# Substitutions in a minibinder against a SnoaL-like domain-containing protein

Target, a SnoaL-like domain-containing protein: MIFVTALSADSLVARLFRIVDDRSWGELATVFGEHAVYERPGYEPLEGIDRIRHFYMHERIIAPGSVHVVEHVTSGLEAAACWGRLQGTALDGKPLDEQFADTYVIKGGRISRRKTFFYRPAI

Starting minibinder: DEEGEFELSADELDKVGVIIIWLMKYAEEEEKKNPDIEVVIEITLEMVNGKTRVRIIIRRVPKR

Co-folded model of the target and the binder:
Amino acid sequence: MIFVTALSADSLVARLFRIVDDRSWGELATVFGEHAVYERPGYEPLEGIDRIRHFYMHERIIAPGSVHVVEHVTSGLEAAACWGRLQGTALDGKPLDEQFADTYVIKGGRISRRKTFFYRPAI
Amino acid sequence: DEEGEFELSADELDKVGVIIIWLMKYAEEEEKKNPDIEVVIEITLEMVNGKTRVRIIIRRVPKR
Repeated sequence: MIFVTALSADSLVARLFRIVDDRSWGELATVFGEHAVYERPGYEPLEGIDRIRHFYMHERIIAPGSVHVVEHVTSGLEAAACWGRLQGTALDGKPLDEQFADTYVIKGGRISRRKTFFYRPAI
Repeated sequence: DEEGEFELSADELDKVGVIIIWLMKYAEEEEKKNPDIEVVIEITLEMVNGKTRVRIIIRRVPKR
């Protein structure tokens, strides 16, 4: 049953974006593994949960109130992908409306690798 | 409607990300050319022995 499988995979991805959009940085370890790697444009790979938390707390330029509108999530047992739009405001006040795609490797019920792709990667 | 299938290792999942972004770009451009349609992208992933099988379907449907 596709709905049941999607809920399991959707729950992890939905939890990730809830944490990020709500800025609940203390909960990041519930979705990222201790040694997870997060790759995104503009940074060298962010290795490990402590480095990932530091990025979200101190380096991310996206203002509170911004949200990920996830249009679709697809997953297998150890992999997932999603795409949608990041809508909101940068810290400098400029509007954000960016198409994105993410890919994930999942191990032990947590993300071991996340990579983000932007529609306009020259940003 | 277009459909393709391929297998990737877990390390090659990045190719899926690149494909998704290019398909979103393609879909946006097609919808600009044809404002009465929506381009729907469907992607299915399945992990088998550390490899990912990917199926991609692209559909043009009437808007709404």

All structures and effects on binding described here are computed predictions, not measurements.

## Trial 1: G17E and T44P

The starting design is the first template, meaning the best design so far. Its G17, in helix 1, grazes target A101, T103 and F117, while its T44, in strand 2, grazes target T74. What happens when they become glutamate and proline?

Result: The calculation strongly disfavors the pair and finds no reliable binding position. Glutamate may crowd the helix against the target, and proline may disrupt the strand, but their effects cannot be separated.

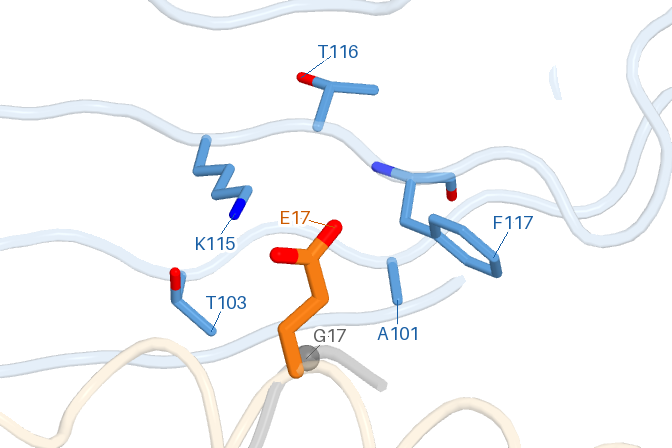
G17E near target A101, T103 and F117, with the old residue gray, the new side chain orange and target residues blue. These views use one predicted model apiece and draw its polar contacts as dashes; the description keeps to bonds found in a majority of the models.

## Trial 2: V18I and E46D

Binder V18, in helix 1, rests against target F117, while binder E46, in strand 2, has no lasting target contact. Do these conservative substitutions matter?

Result: The calculation is indifferent, so the template stays. I18 still meets F117 and D46 remains unengaged, although binder L45 loses contact with target S75.

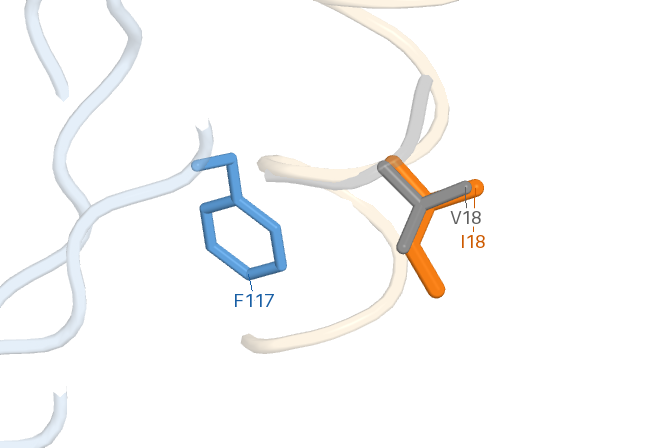
V18I beside target F117.

## Trial 3: L13K

In helix 1, binder L13 nestles against target A79 and T103. How does lysine fare here?

Result: It is disfavored, and the binder's placement becomes uncertain. The small side chains of A79 and T103 probably suit a hydrocarbon neighbor better than a partly buried charge.

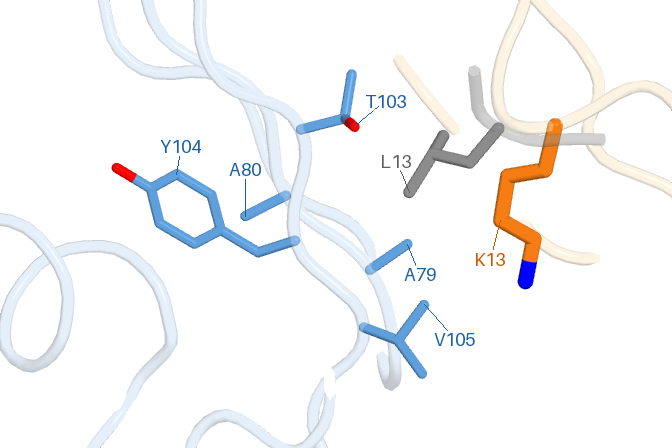
L13K near target A79, T103 and V105.

## Trial 4: D14L and L45K

Binder D14, in helix 1, forms a salt bridge with target K115. Binder L45, in strand 2, lies against target T74, S75 and A80. What follows from removing one charge and adding another?

Result: The pair is strongly disfavored, with no dependable model of the complex. Lysine may be hard to accommodate against the target strand, though either substitution could be responsible.

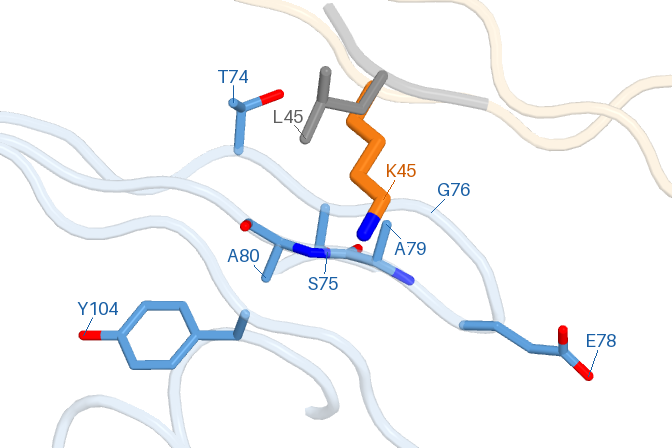
L45K, overlaid on the template's pose, near target T74, S75 and A80.

## Trial 5: A10L

Binder A10, in helix 1, makes no consistent contact with the target. What does the longer leucine do?

Result: The calculation favors it, and A10L enters the template. L10 reaches target E78, and binder D14 gains contact with target F117. The added length probably extends the interface.

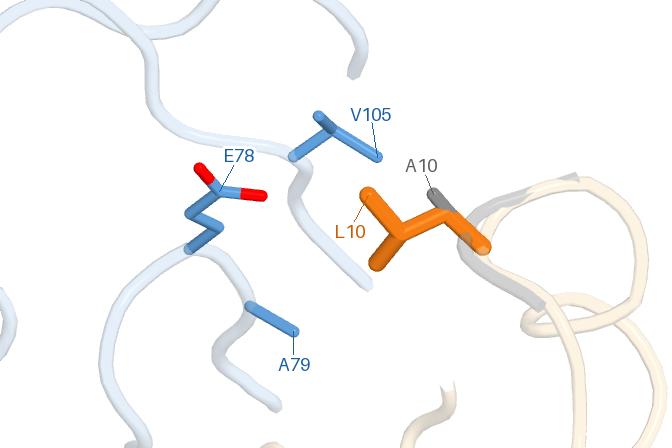
A10L near target E78, A79 and V105.

## Trial 6: V18E

Binder V18 leans on the aromatic target residue F117. How is a negative charge received at this helix position?

Result: It is neither favored nor disfavored, and valine stays. E18 also touches F117, which suggests that its carbon stem supplies the contact while its charge remains in water.

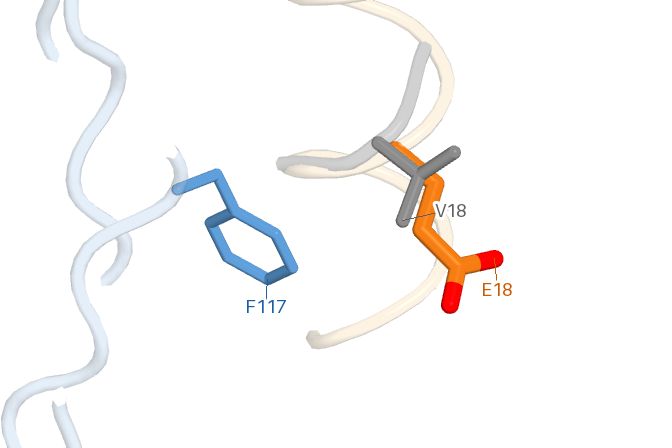
V18E beside target F117.

## Trial 7: M24T

Farther along helix 1, binder M24 touches target W83, G84 and Q99. What comes of a shorter, polar threonine?

Result: The calculation rates the two about equally, so methionine remains. T24 keeps the W83 contact and makes a backbone hydrogen bond with Q99, perhaps offsetting the reduced packing.

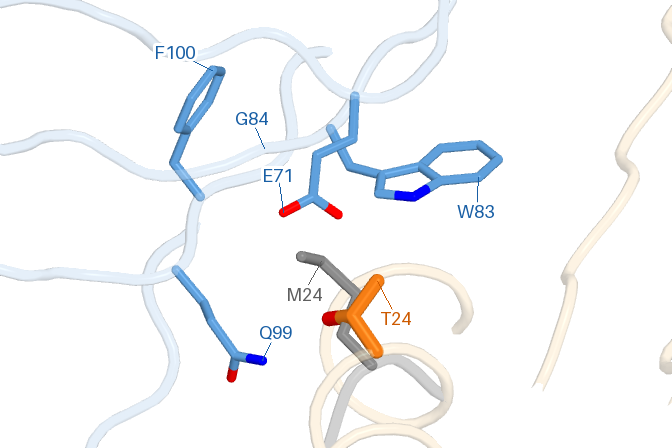
M24T near target W83, G84 and Q99.

## Trial 8: I21Y

Binder I21, in helix 1, sits among target F100, A101, F117, F118 and Y119. How does tyrosine fare in this aromatic neighborhood?

Result: It is disfavored. Y21 touches F118 and Y119 and hydrogen-bonds to the Y119 backbone, but loses F100, A101 and F117. The ring apparently cannot settle where the compact isoleucine does.

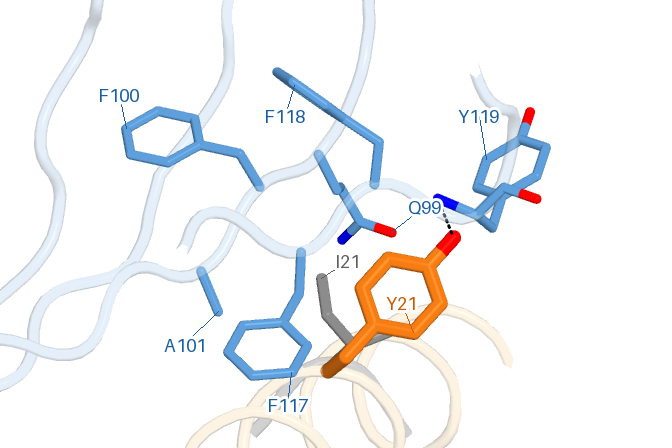
I21Y among target F100, A101, F117, F118 and Y119.

## Trial 9: T52V

Binder T52, in strand 3, has no regular partner on the target. Does exchanging its hydroxyl for a methyl group make a difference?

Result: Valine is favored by the calculation and carried forward. V52 meets target A79, and binder L10 gains contact with target V105. A nonpolar side chain probably suits the alanine better.

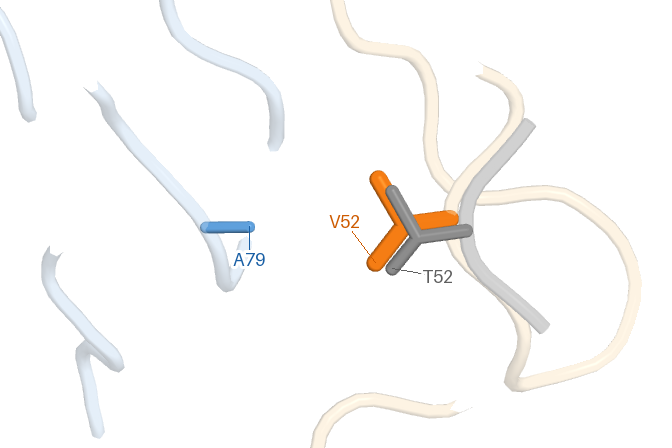
T52V beside target A79.

## Trial 10: V16L

Binder V16, in helix 1, only brushes target A81 and T103. What does leucine change?

Result: The calculation favors V16L, which joins the template. L16 brushes the same residues just as lightly, so the contacts do not explain the gain. Leucine's greater preference for helices may contribute.

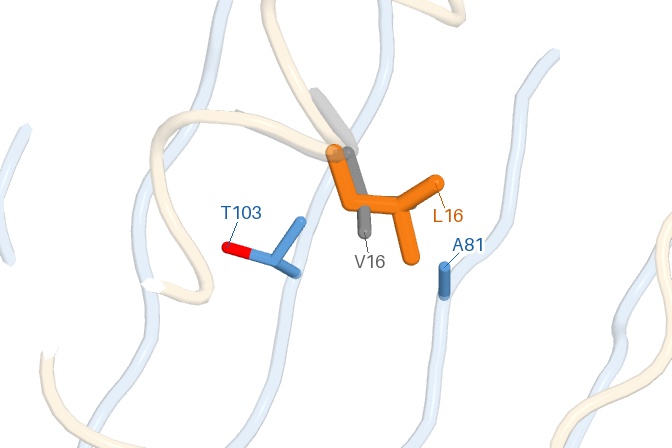
V16L near target A81 and T103.

## Trial 11: W22K

Binder W22 is a bulky helix 1 residue without sustained target contact. What if it becomes lysine?

Result: The outcome is neutral, and the template keeps tryptophan. K22 likewise stays clear of the target. Binder K25 gains a hydrogen bond to the backbone of target Y119, without evident benefit.

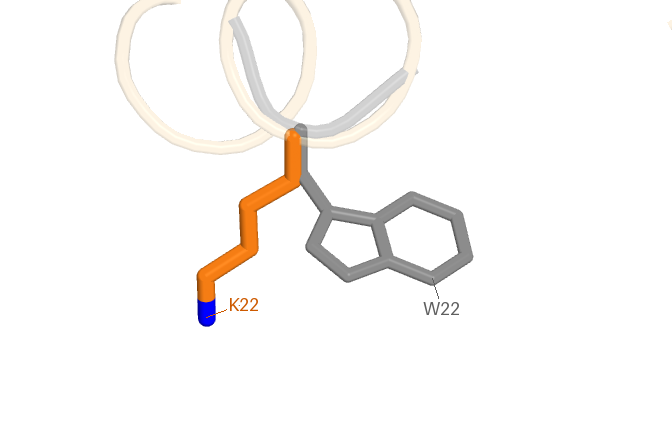
W22K, with no target residue near enough to be drawn.

## Trial 12: I20V

Binder I20, in helix 1, presses against target W83 and A101. Does trimming one carbon matter?

Result: The calculation disfavors valine. V20 retains both partners, and binder M47 gains contact with target G76, but the smaller side chain probably fills the space beside W83 less completely.

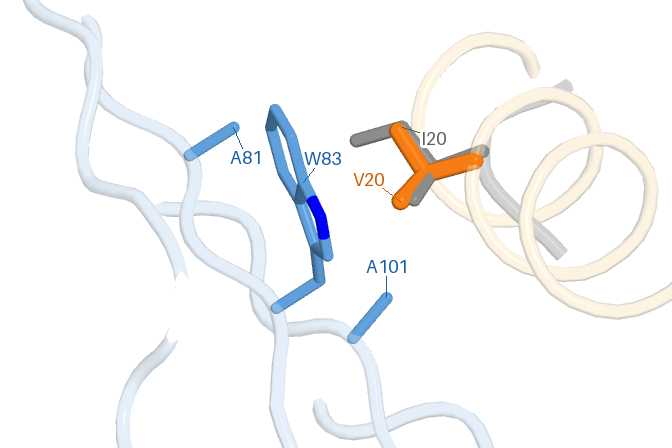
I20V near target A81, W83 and A101.

## Trial 13: M47Q

Binder M47, in strand 2, lies against target loop residues L77 and E78. How does glutamine, similar in length but polar, compare?

Result: The calculation has no clear preference, and methionine is retained. Q47 touches L77 and hydrogen-bonds to E78, apparently an even trade for the earlier packing.

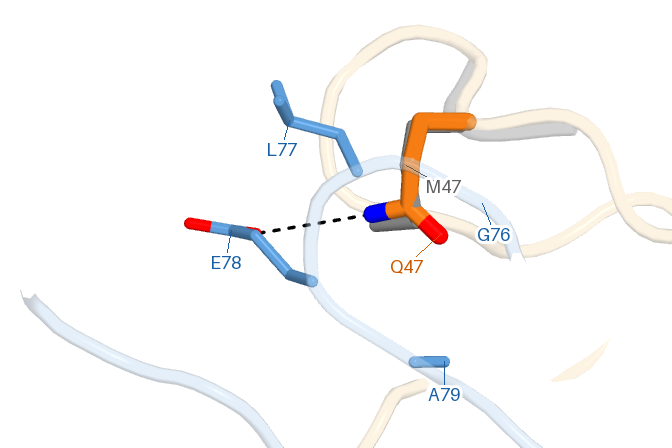
M47Q near target L77 and E78.

## Trial 14: G17S

Binder G17 lightly contacts target A101, T103 and F117. What happens when this helix position acquires a small polar side chain?

Result: Serine is strongly disfavored. S17 presses on A101 and F117 and hydrogen-bonds to the side chain of target T103 and the backbones of target T103 and K115. These added contacts do not explain the loss. The helix may approach too closely here to bury even a hydroxyl comfortably, which would also fit the G17E pair.

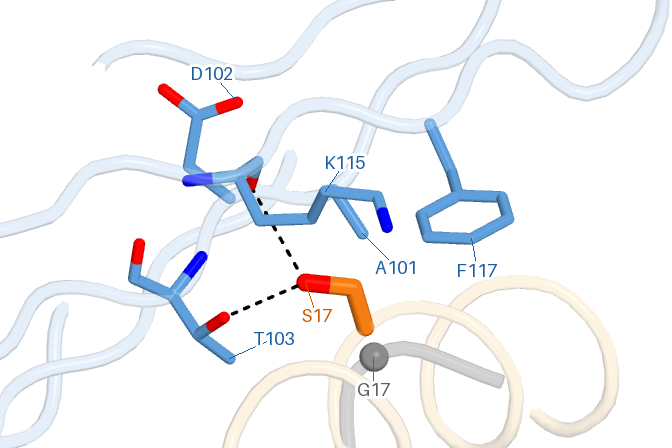
G17S near target A101, T103, K115 and F117.

## Trial 15: I20Y

Binder I20 occupies the space beside target W83 and A101. How does an aromatic ring fare next to that tryptophan?

Result: The calculation strongly disfavors tyrosine and cannot place the binder reliably. Together with I20V, this suggests a snug site that valine underfills and tyrosine overfills.

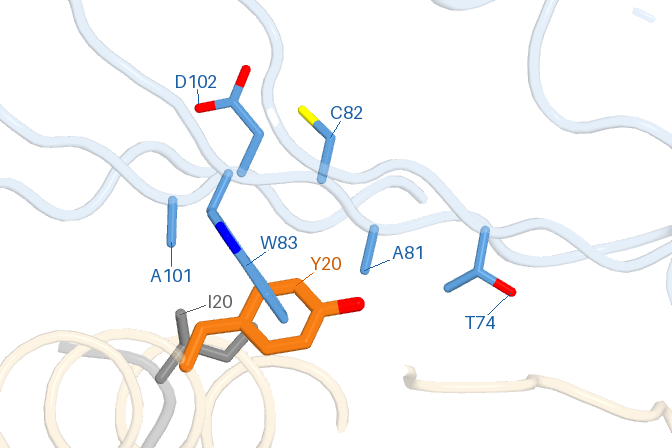
I20Y near target A81, W83 and A101.

## Trial 16: D14W and L45H

Binder D14 pairs with target K115 but also lies near the like charge of target E39. Binder L45 contacts target T74, S75, A79 and A80. What do tryptophan and histidine bring?

Result: The pair is favored, giving a new template. W14 skims target T103, K115 and F117. H45 rests against T74, S75 and A79, with backbone and side-chain hydrogen bonds to T74 and a hydrogen bond to the A79 backbone. The backbone hydrogen bond of binder I43 moves from target T74 to H72. Binder L13 and I41 gain target V105 and W83, respectively, while binder L10 and M24 lose target E78 and Q99.

Relief of charge repulsion or the new hydrogen bonds may account for the gain, but neither substitution can be credited alone.

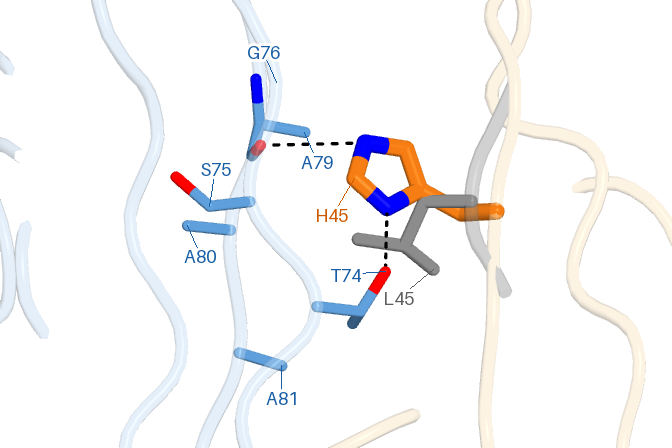
L45H near target T74, S75, A79 and A80.

## The resulting design

The best design in the series carries A10L, D14W, V16L, L45H and T52V. The calculation strongly favors it over the start and predicts its interface with confidence.

Its sequence: DEEGEFELSLDELWKLGVIIIWLMKYAEEEEKKNPDIEVVIEITHEMVNGKVRVRIIIRRVPKR

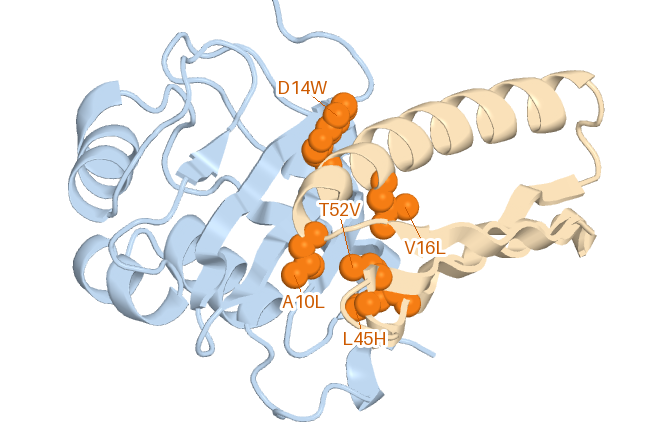
The whole final complex, with the target pale blue, the binder pale orange and side chains that differ from the start as orange spheres.

## What this target wants from a binder

The predictions favor a closely fitted hydrophobic helix face across the target's strands. Binder L13 covers target A79, T103 and V105, binder I20 meets target W83 and A101, and binder I21 meets target A101, F117, F118 and Y119. Between them, glycine is preferred at binder position 17. Around this core, leucines at binder positions 10 and 16 and valine at 52 are each favored.

Binder strand 2 supplies the other main contacts: I41 and I43 lie against target W83, I43 makes a backbone hydrogen bond with target H72, and H45 hydrogen-bonds to target T74 and A79. That histidine is favored in combination with binder W14, so the salt bridge to target K115 appears dispensable. Binder positions 18, 22, 24, 46 and 47 tolerate the substitutions tried.

On the binder, the predictions argue against lysine at 13, even a small side chain at 17, valine or tyrosine at 20, tyrosine at 21, and the pairs G17E with T44P and D14L with L45K. In the helix core, they appear to reward fit more than added hydrogen bonds.